An exposed stretch of β-strand poses two chemical problems at once: its backbone needs hydrogen-bond partners when water is displaced, while its nonpolar side chains need a greasy cover. The target here, a DUF503 domain-containing protein from unclassified Candidatus Aminicenantes, presents such a strand beside a helix bearing both positive and negative charges. The binder is a nanobody of 113 residues. All structures and binding effects are predicted by computation, and none has been measured.

Target sequence: MVIGLLLLDLHLPYARSLKDKRRELNRIRDRVRKKFNAAYAELDFQETWQRSRIGIVTLNNQRSMVEAQLQAVLRDVEQSFNGETVVADLLYY

Starting nanobody: DVQLQASGGGSVQAGGSLRLSCVASQNIPDFRPDGWYRQVPGSQRERVALIFQRSTIYAGSVEGRFTISRDNAKNSIYLQMNNLKPEDSAVYYCRAGGSGIYWGQGTQVTVSS

Folding the sequences together gives this model.
Amino acid sequence: MVIGLLLLDLHLPYARSLKDKRRELNRIRDRVRKKFNAAYAELDFQETWQRSRIGIVTLNNQRSMVEAQLQAVLRDVEQSFNGETVVADLLYY
Amino acid sequence: DVQLQASGGGSVQAGGSLRLSCVASQNIPDFRPDGWYRQVPGSQRERVALIFQRSTIYAGSVEGRFTISRDNAKNSIYLQMNNLKPEDSAVYYCRAGGSGIYWGQGTQVTVSS
């Protein structure tokens, strides 16, 4: 059994309120949940308008499958997120 | 005072090779070099290669051509860049991870056709 955790720092330089940030984060959350077998959570900077740290987690019986899925999530977020996506960490358990 | 020092940039013809180095000035537990991003003027920084404890990831555009490696004894990471293309021209930034993300000074890579 392998559990994978992708940690992303998201920067939203154009956000003018927490509402603006929530709208964009909800869009990313819904996209990830719809397209991938993965869970999503905001892990830090909940009170900051222009920054968030999110975690994406999945599990499978083979590490190669977990790696492929998390890298696919990363590419999708990098392409779809209206802002800058920075990979903070990628962990396997 | 901890600094990331990147070096090894320069000019090369297409098809050539370069090797970038990034050294942290001190070995602090939550400050380890772990990756390379690059930036062309007017664009956001783009991920090139990251090396974590148990994983290595590459941008699709460089996979098979670039190799990231780590030397923990020297508190350093390296990026071997082979078969360089004009599209690889950018300022290359190394970074260190830990409790935060820290960026070094960039080194310019210029690939002429």
């Amino acid at each position: 059994m392998v559990i994978g955790l992708l940690l992303l720092d998201l920067h939203l330089p154009y956000a003018r309120s927490l509402k603006d940030k929530r709208r964009e984060l909800n869009r990313i959350r819904d996209r990830v949940r719809k397209k991938f077998n993965a869970a999503y959570a905001e892990l830090d900077f909940q009170e900051t308008w222009q920054r968030s740290r999110i975690g994406i987690v999945t599990l499978n019986n083979q590490r190669s499958m977990v790696e492929a899925q998390l890298q696919a999530v990363l590419r999708d977020v990098e392409q779809s997120f209206n802002g800058e996506t920075v990979v903070a960490d990628l962990l396997y358990y | 005072d901890v600094q990331l020092q990147a070096s090894g940039g320069g000019s090369v013809q297409a098809g050539g090779s370069l090797r970038l180095s990034c050294v942290a000035s001190q070995n602090i537990p939550d400050f380890r070099p772990d990756g390379w991003y690059r930036q062309v003027p007017g664009s956001q920084r783009e991920r090139v290669a990251l090396i974590f404890q148990r994983s290595t990831i590459y941008a699709g555009s460089v996979e098979g051509r670039f190799t990231i490696s780590r030397d923990n004894a020297k508190n350093s990471i390296y990026l071997q860049m082979n078969n360089l293309k004009p599209e690889d021209s950018a300022v290359y930034y190394c970074r260190a991870g830990g409790s935060g993300i820290y960026w070094g000074q960039g080194t310019q890579v210029t690939v002429s056709s």

Numbering runs sequentially along each chain and follows no antibody scheme. At the start, binder Tyr37 and Arg95 hydrogen-bond to the backbone of target Val87, while binder Leu50 and Phe52 lie against the same strand. Framework Arg45 and Arg47 form salt bridges with target Glu84 and Glu78, respectively. Every swap is made in the binder, and each mutant is compared with the current lead, initially this starting design.

Ile101→Asp is predicted to be neutral. In CDR3, the isoleucine rests against target Ala88, whereas aspartate forms a salt bridge with target Arg51. Elsewhere, binder Gln44 loses its contact with target Glu84. The new charge pair may simply offset the lost packing, and the swap is not kept.

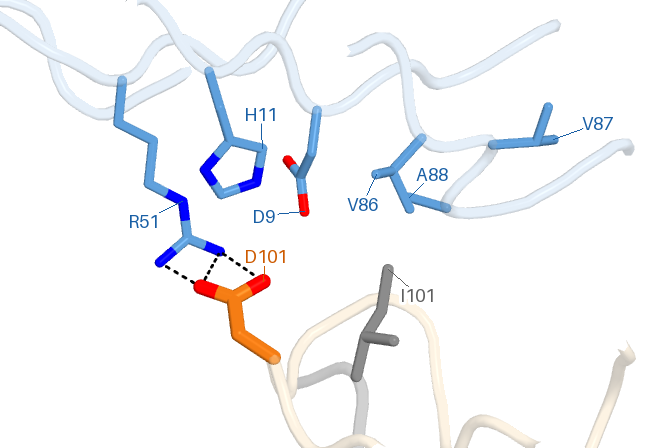
Ile101→Asp near target Arg51 and Ala88, with the old side chain in gray, the new one in orange and target residues in blue. These views use one predicted model apiece and draw its polar contacts as dashes; the description keeps to bonds found in a majority of the models.

Phe52→Leu/Arg54→Gly/Ile57→Glu/Gly100→Asn ranks far lower. In the current lead, Phe52 of CDR2 spans target residues Val87 through Leu90, and binder Ile57 touches target Gln71 and Leu90. Binder Arg54 lies by target Arg63, while Gly100 has no stable partner. The mutant cannot be placed reliably on the target. Losing the ring and putting a carboxylate near a leucine could both hurt, but the four swaps cannot be separated.

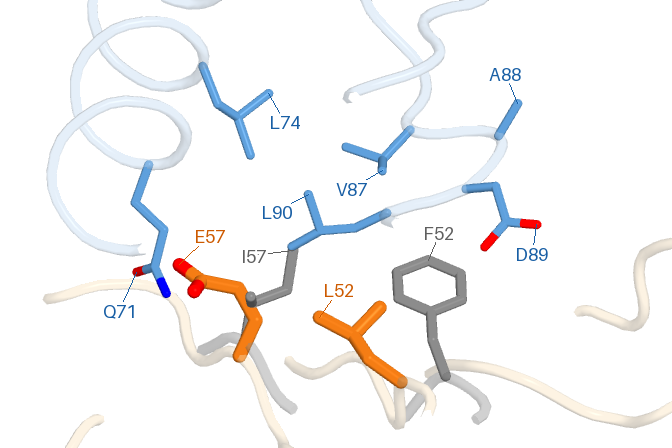
Phe52→Leu and Ile57→Glu, overlaid on the earlier design's pose, near target Gln71, Val87 and Leu90.

The calculation strongly disfavors Pro29→Ser/Phe52→Leu/Ser55→Thr/Ile57→Thr. Binder Pro29 in CDR1 has no lasting contact to lose, and Ser55 sits against target Tyr92. Binder Phe52 and Ile57 both become smaller, which plausibly uncovers target Leu90, although no dependable complex emerges to confirm this.

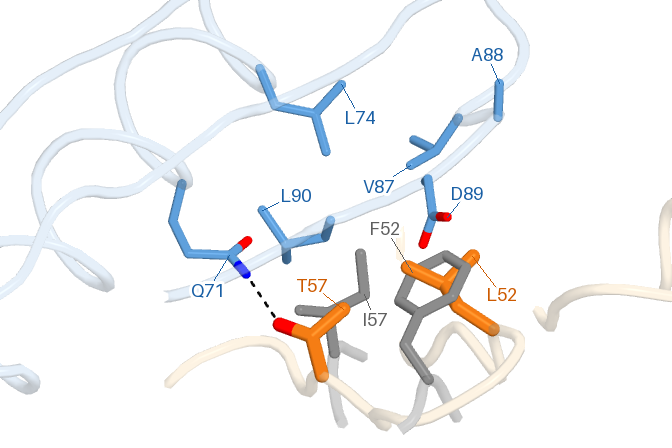
Phe52→Leu and Ile57→Thr beside target Gln71, Leu74 and Val87 through Leu90.

Phe52→Met/Thr56→Asp/Ile57→Arg/Arg95→Asn is predicted to be highly deleterious. It alters the same two nonpolar residues, puts a charge where binder Thr56 grazes target Gln71, and shortens the CDR3 side chain that reaches the backbone of target Val87. The mutant's binding geometry is unresolved, and any of these changes could contribute.

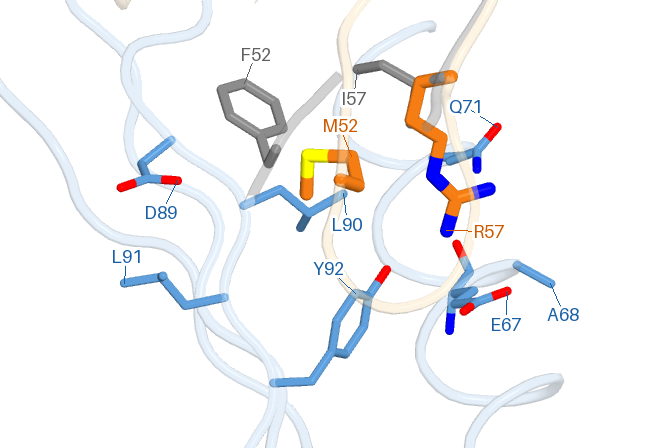
Phe52→Met and Ile57→Arg, superimposed on the earlier design's pose, with target Glu67, Gln71 and Leu90.

Leu50→Pro, on its own, ranks far below the current lead. This CDR2 leucine makes a hydrophobic contact with target Val87, and with proline the calculation finds no trustworthy arrangement of the two proteins. Proline has less reach, lacks a backbone NH and restricts the chain, so either packing or local structure may suffer.

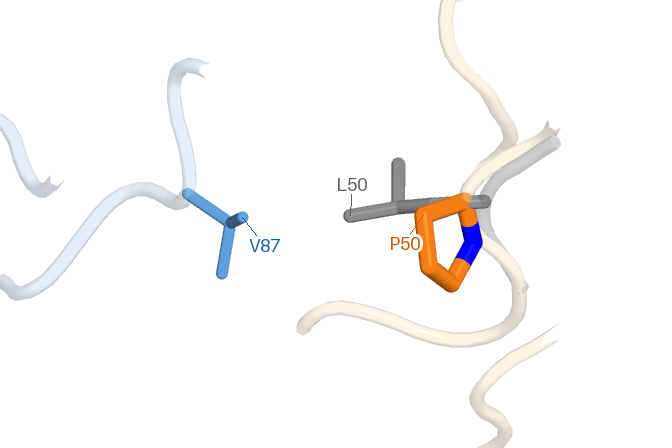
Leu50→Pro, placed on the earlier design's pose, next to target Val87.

Leu50→Asn is also strongly disfavored. Asparagine is close to leucine in size and has an ordinary backbone, yet it too leaves the complex poorly defined. Taken together, the two mutants suggest that target Val87 needs a nonpolar partner long enough to reach it. The starting design remains the current lead.

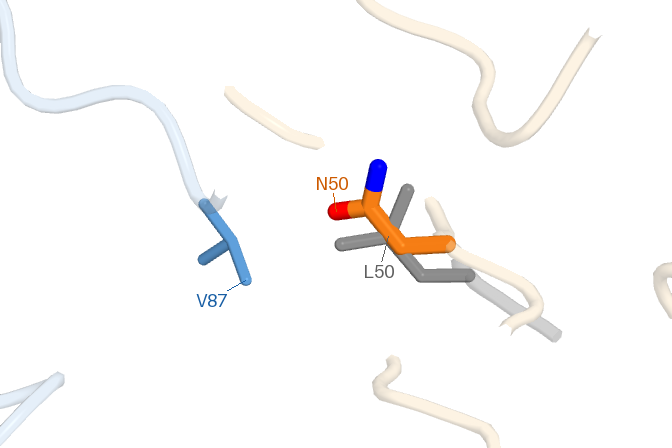
Leu50→Asn next to target Val87.

Arg54→Ser ranks higher. The CDR2 arginine uses its backbone to hydrogen-bond with target Arg63, but this brings two positive side chains close together. Serine keeps the bond and removes the charge, so relief of repulsion is a likely explanation. Framework Tyr37 and Trp103 also gain contacts with target Val86. This mutant becomes the current lead.

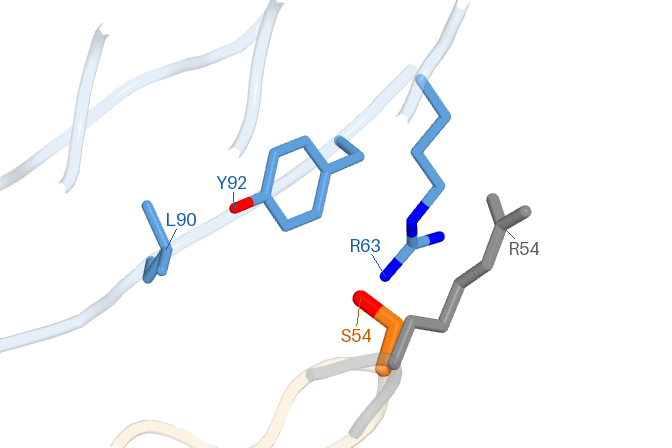
Arg54→Ser with target Arg63, Leu90 and Tyr92.

Pro29→Ser/Pro33→Val/Gly98→Asn/Ser99→Arg is strongly favored by the calculation. None of the four original residues engages the target consistently. In the mutant, the nanobody shifts, and Val33 in CDR1 settles against target Val87 and Asp89. In CDR3, the backbone of Arg99 hydrogen-bonds to target Arg53 and Asp89 and pairs with the backbone of target Ala88. Binder Asn98 only skims the strand, and Ser29 stays unengaged.

The effects spread to unchanged residues. Binder Arg32 gains a salt bridge with target Asp89 and lies against target Leu91. Binder Phe52 gives up target Val87 and Asp89, and Ser54 loses its backbone bond to target Arg63. Bringing two loops onto the strand probably outweighs these losses, although no single swap can be credited. All four are carried forward.

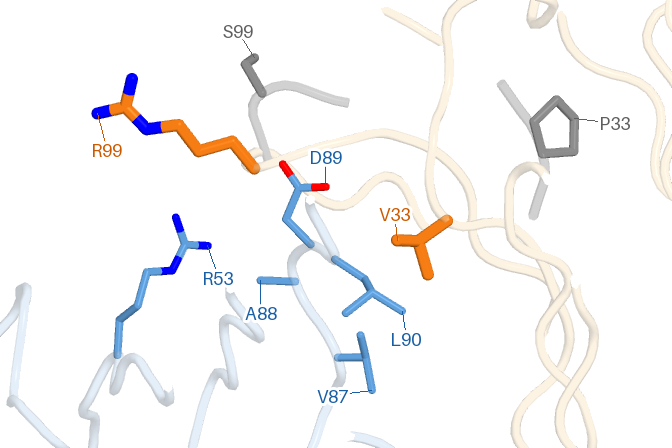
Ser99→Arg and Pro33→Val, with the old binder overlaid on the new pose, near target Arg53, Val87, Ala88 and Asp89.

Gly97→Ser ranks lower and is dropped. Neither residue at this CDR3 position makes a persistent contact with the target, so the contacts do not explain the result. The loop may depend on a backbone shape that glycine adopts more easily.

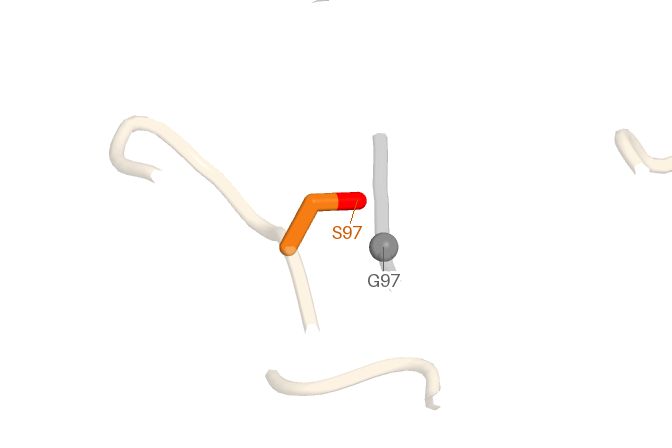
Gly97→Ser, with no target residue close enough to be drawn.

Val33→Lys is predicted to be strongly deleterious. Lysine gives up valine's contact with target Val87, while gaining a salt bridge to target Asp89 and a hydrogen bond to the backbone of target Ala88. Elsewhere, binder Ile57 meets target Leu90 and binder Glu63 pairs with target Arg75, but binder Arg32 and Trp103 lose target Leu91 and Val86, respectively. Added polar bonds need not be a net gain: here they may fail to repay the lost packing and the cost of stripping water from lysine.

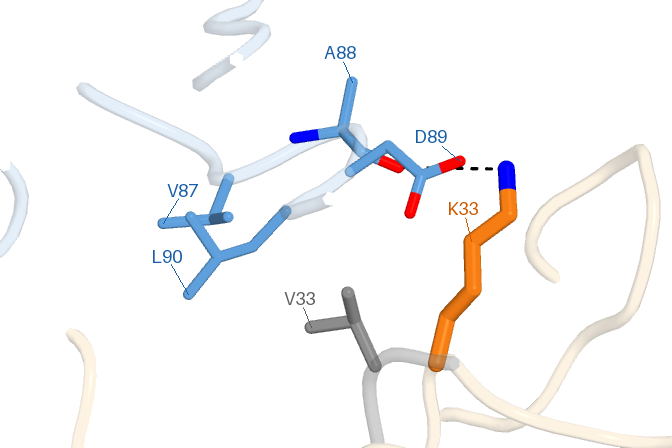
Val33→Lys alongside target Val87, Ala88, Asp89 and Leu90.

Ser54→Gly leaves the ranking essentially unchanged. In the current lead, the serine still has a hydrogen bond to target Arg63, though no longer through its backbone, and glycine makes no regular contact. That bond appears to be worth little, perhaps because water can replace it. Serine stays.

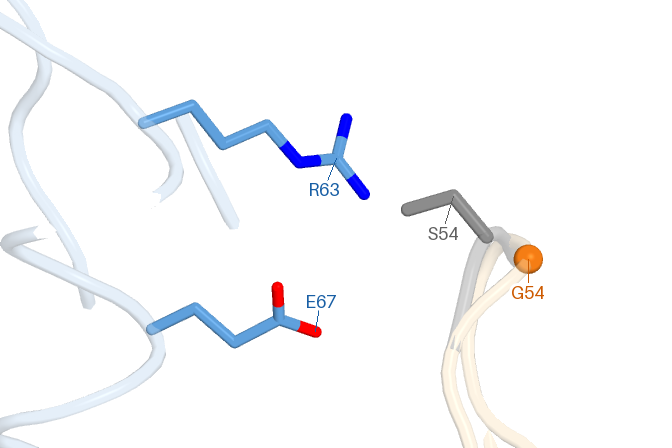
Ser54→Gly near target Arg63 and Glu67.

Arg32→Val/Ser54→His/Ser55→Thr/Asn98→Tyr ranks much lower. Valine cannot reproduce the salt bridge from binder Arg32 to target Asp89 and may not reach target Leu91. The other swaps add bulk near target Arg63, Gln71 and Ala88, respectively. Losing the arginine is a reasonable suspect, but with four changes and no credible model of the complex, the cause remains open.

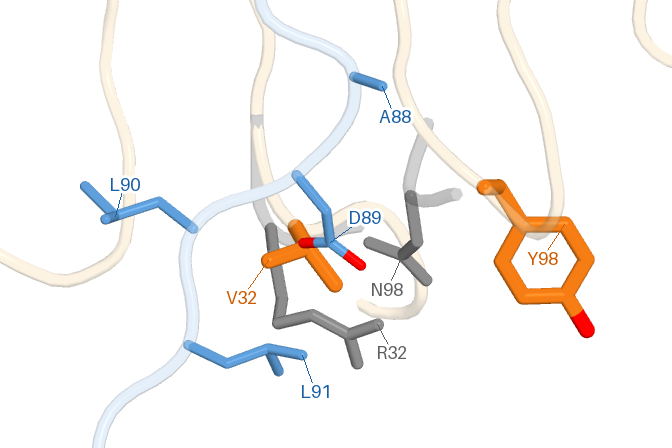
Arg32→Val and Asn98→Tyr, overlaid on the earlier design's pose, beside target Ala88 through Leu91.

The calculation heavily disfavors Leu50→Ser/Phe52→Tyr/Ser54→Asn/Thr56→Met. In the current lead, these CDR2 residues meet target Val87, Leu90, Arg63 and, marginally, Gln71, in that order. The mutant has no well-defined placement. A small polar residue at binder position 50 fits the pattern of the single swaps there, although the other three changes may add to the penalty.

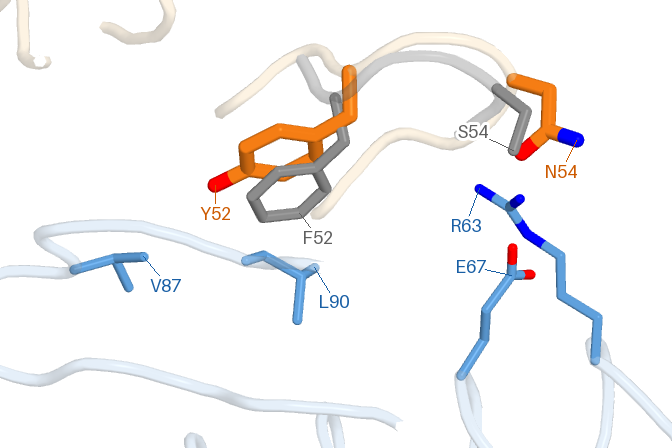
Phe52→Tyr and Ser54→Asn, set on the earlier design's pose, with target Arg63, Glu67, Val87 and Leu90.

Arg32→Pro/Val33→Asn/Tyr58→Trp/Arg99→Ile falls far below the current lead in rank. The nanobody shifts, and Trp58 in CDR2 trades tyrosine's backbone bond to target Arg75 for broad contact with target Leu6, Glu67, Leu70, Gln71, Leu74 and Leu90. Binder Asn33 replaces valine's packing with hydrogen bonds to the backbone of target Val87 and Ala88. However, binder Pro32 touches target Asp89 without a salt bridge, and Ile99 loses the backbone bonds made by arginine. The large new patch apparently cannot make up for the disturbed contacts along the strand.

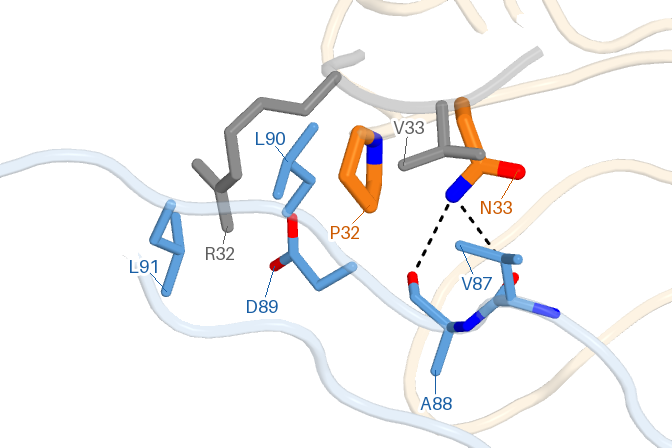
Val33→Asn and Arg32→Pro along target Val87 through Leu91.

Ser54→Asp is predicted to be neutral. The hydrogen bond to target Arg63 becomes a salt bridge, but the swap is not adopted. Serine, glycine and aspartate all rank alike, which suggests that the earlier gain at this position comes from removing arginine rather than from any particular bond.

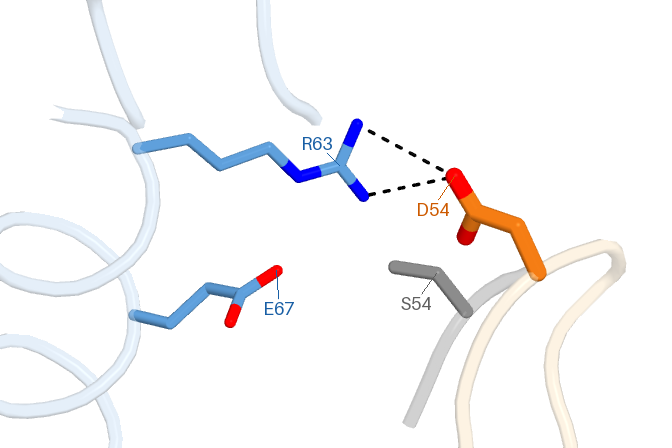
Ser54→Asp near target Arg63 and Glu67.

Ile101→Gly is predicted to be beneficial. The side-chain contact with target Ala88 disappears, and the neighboring binder Gly100 gains a backbone-to-backbone hydrogen bond with that same alanine. Glycine may give CDR3 the room or flexibility to approach the strand. Aspartate, neutral here in the starting design, would offer less of either, though the surrounding loop also differs between the two mutants. The glycine is kept.

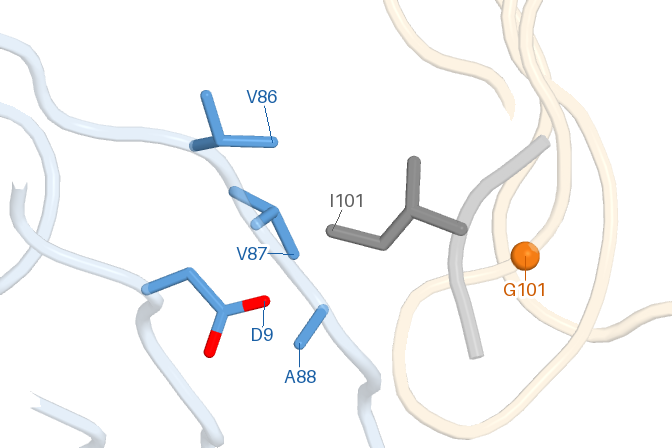
Ile101→Gly with target Asp9, Val86, Val87 and Ala88.

The best design overall carries Pro29→Ser/Pro33→Val/Arg54→Ser/Gly98→Asn/Ser99→Arg/Ile101→Gly. It ranks far higher than the start, and its interface is predicted with confidence.

Final nanobody: DVQLQASGGGSVQAGGSLRLSCVASQNISDFRVDGWYRQVPGSQRERVALIFQSSTIYAGSVEGRFTISRDNAKNSIYLQMNNLKPEDSAVYYCRAGNRGGYWGQGTQVTVSS

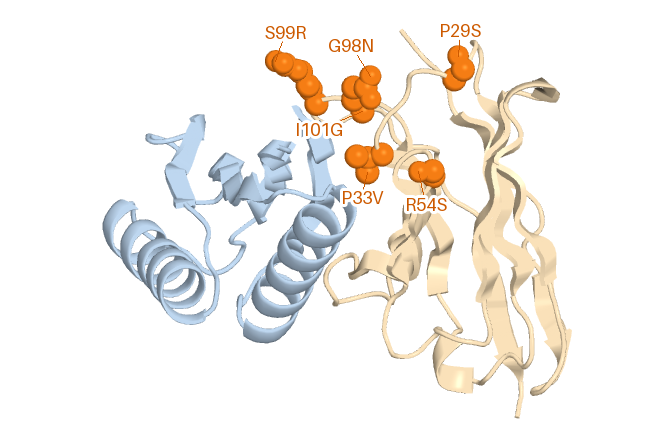
The whole final complex, with the target in pale blue, the binder in pale orange and the side chains that differ from the start as orange spheres.

Against this target, the predictions favor a binder that both covers the strand from Val86 to Leu91 and bonds to its backbone. The cover comes from nonpolar binder side chains: Val33 and Leu50 on target Val87, Phe52 on target Leu90, and the rings of Tyr37 and Trp103 on target Val86. Of these, positions 33 and 50 have the direct support of single swaps. The backbone bonds run from binder Tyr37 to target Val87 and from binder residues 99 and 100 to target Ala88, with glycine favored nearby at 97 and 101. Around this core, binder Arg32, Arg45 and Arg47 complement target Asp89, Glu84 and Glu78, while position 54 accepts a small neutral or acidic residue.

The predictions argue against arginine at binder position 54, beside target Arg63, against lysine at 33, and against proline or a polar residue at 50. Every mutant that replaces binder Arg32 or Phe52 also ranks far lower, though always with other swaps present. An extra salt bridge or a larger contact patch is not favored when it comes at the expense of the existing contacts with the strand.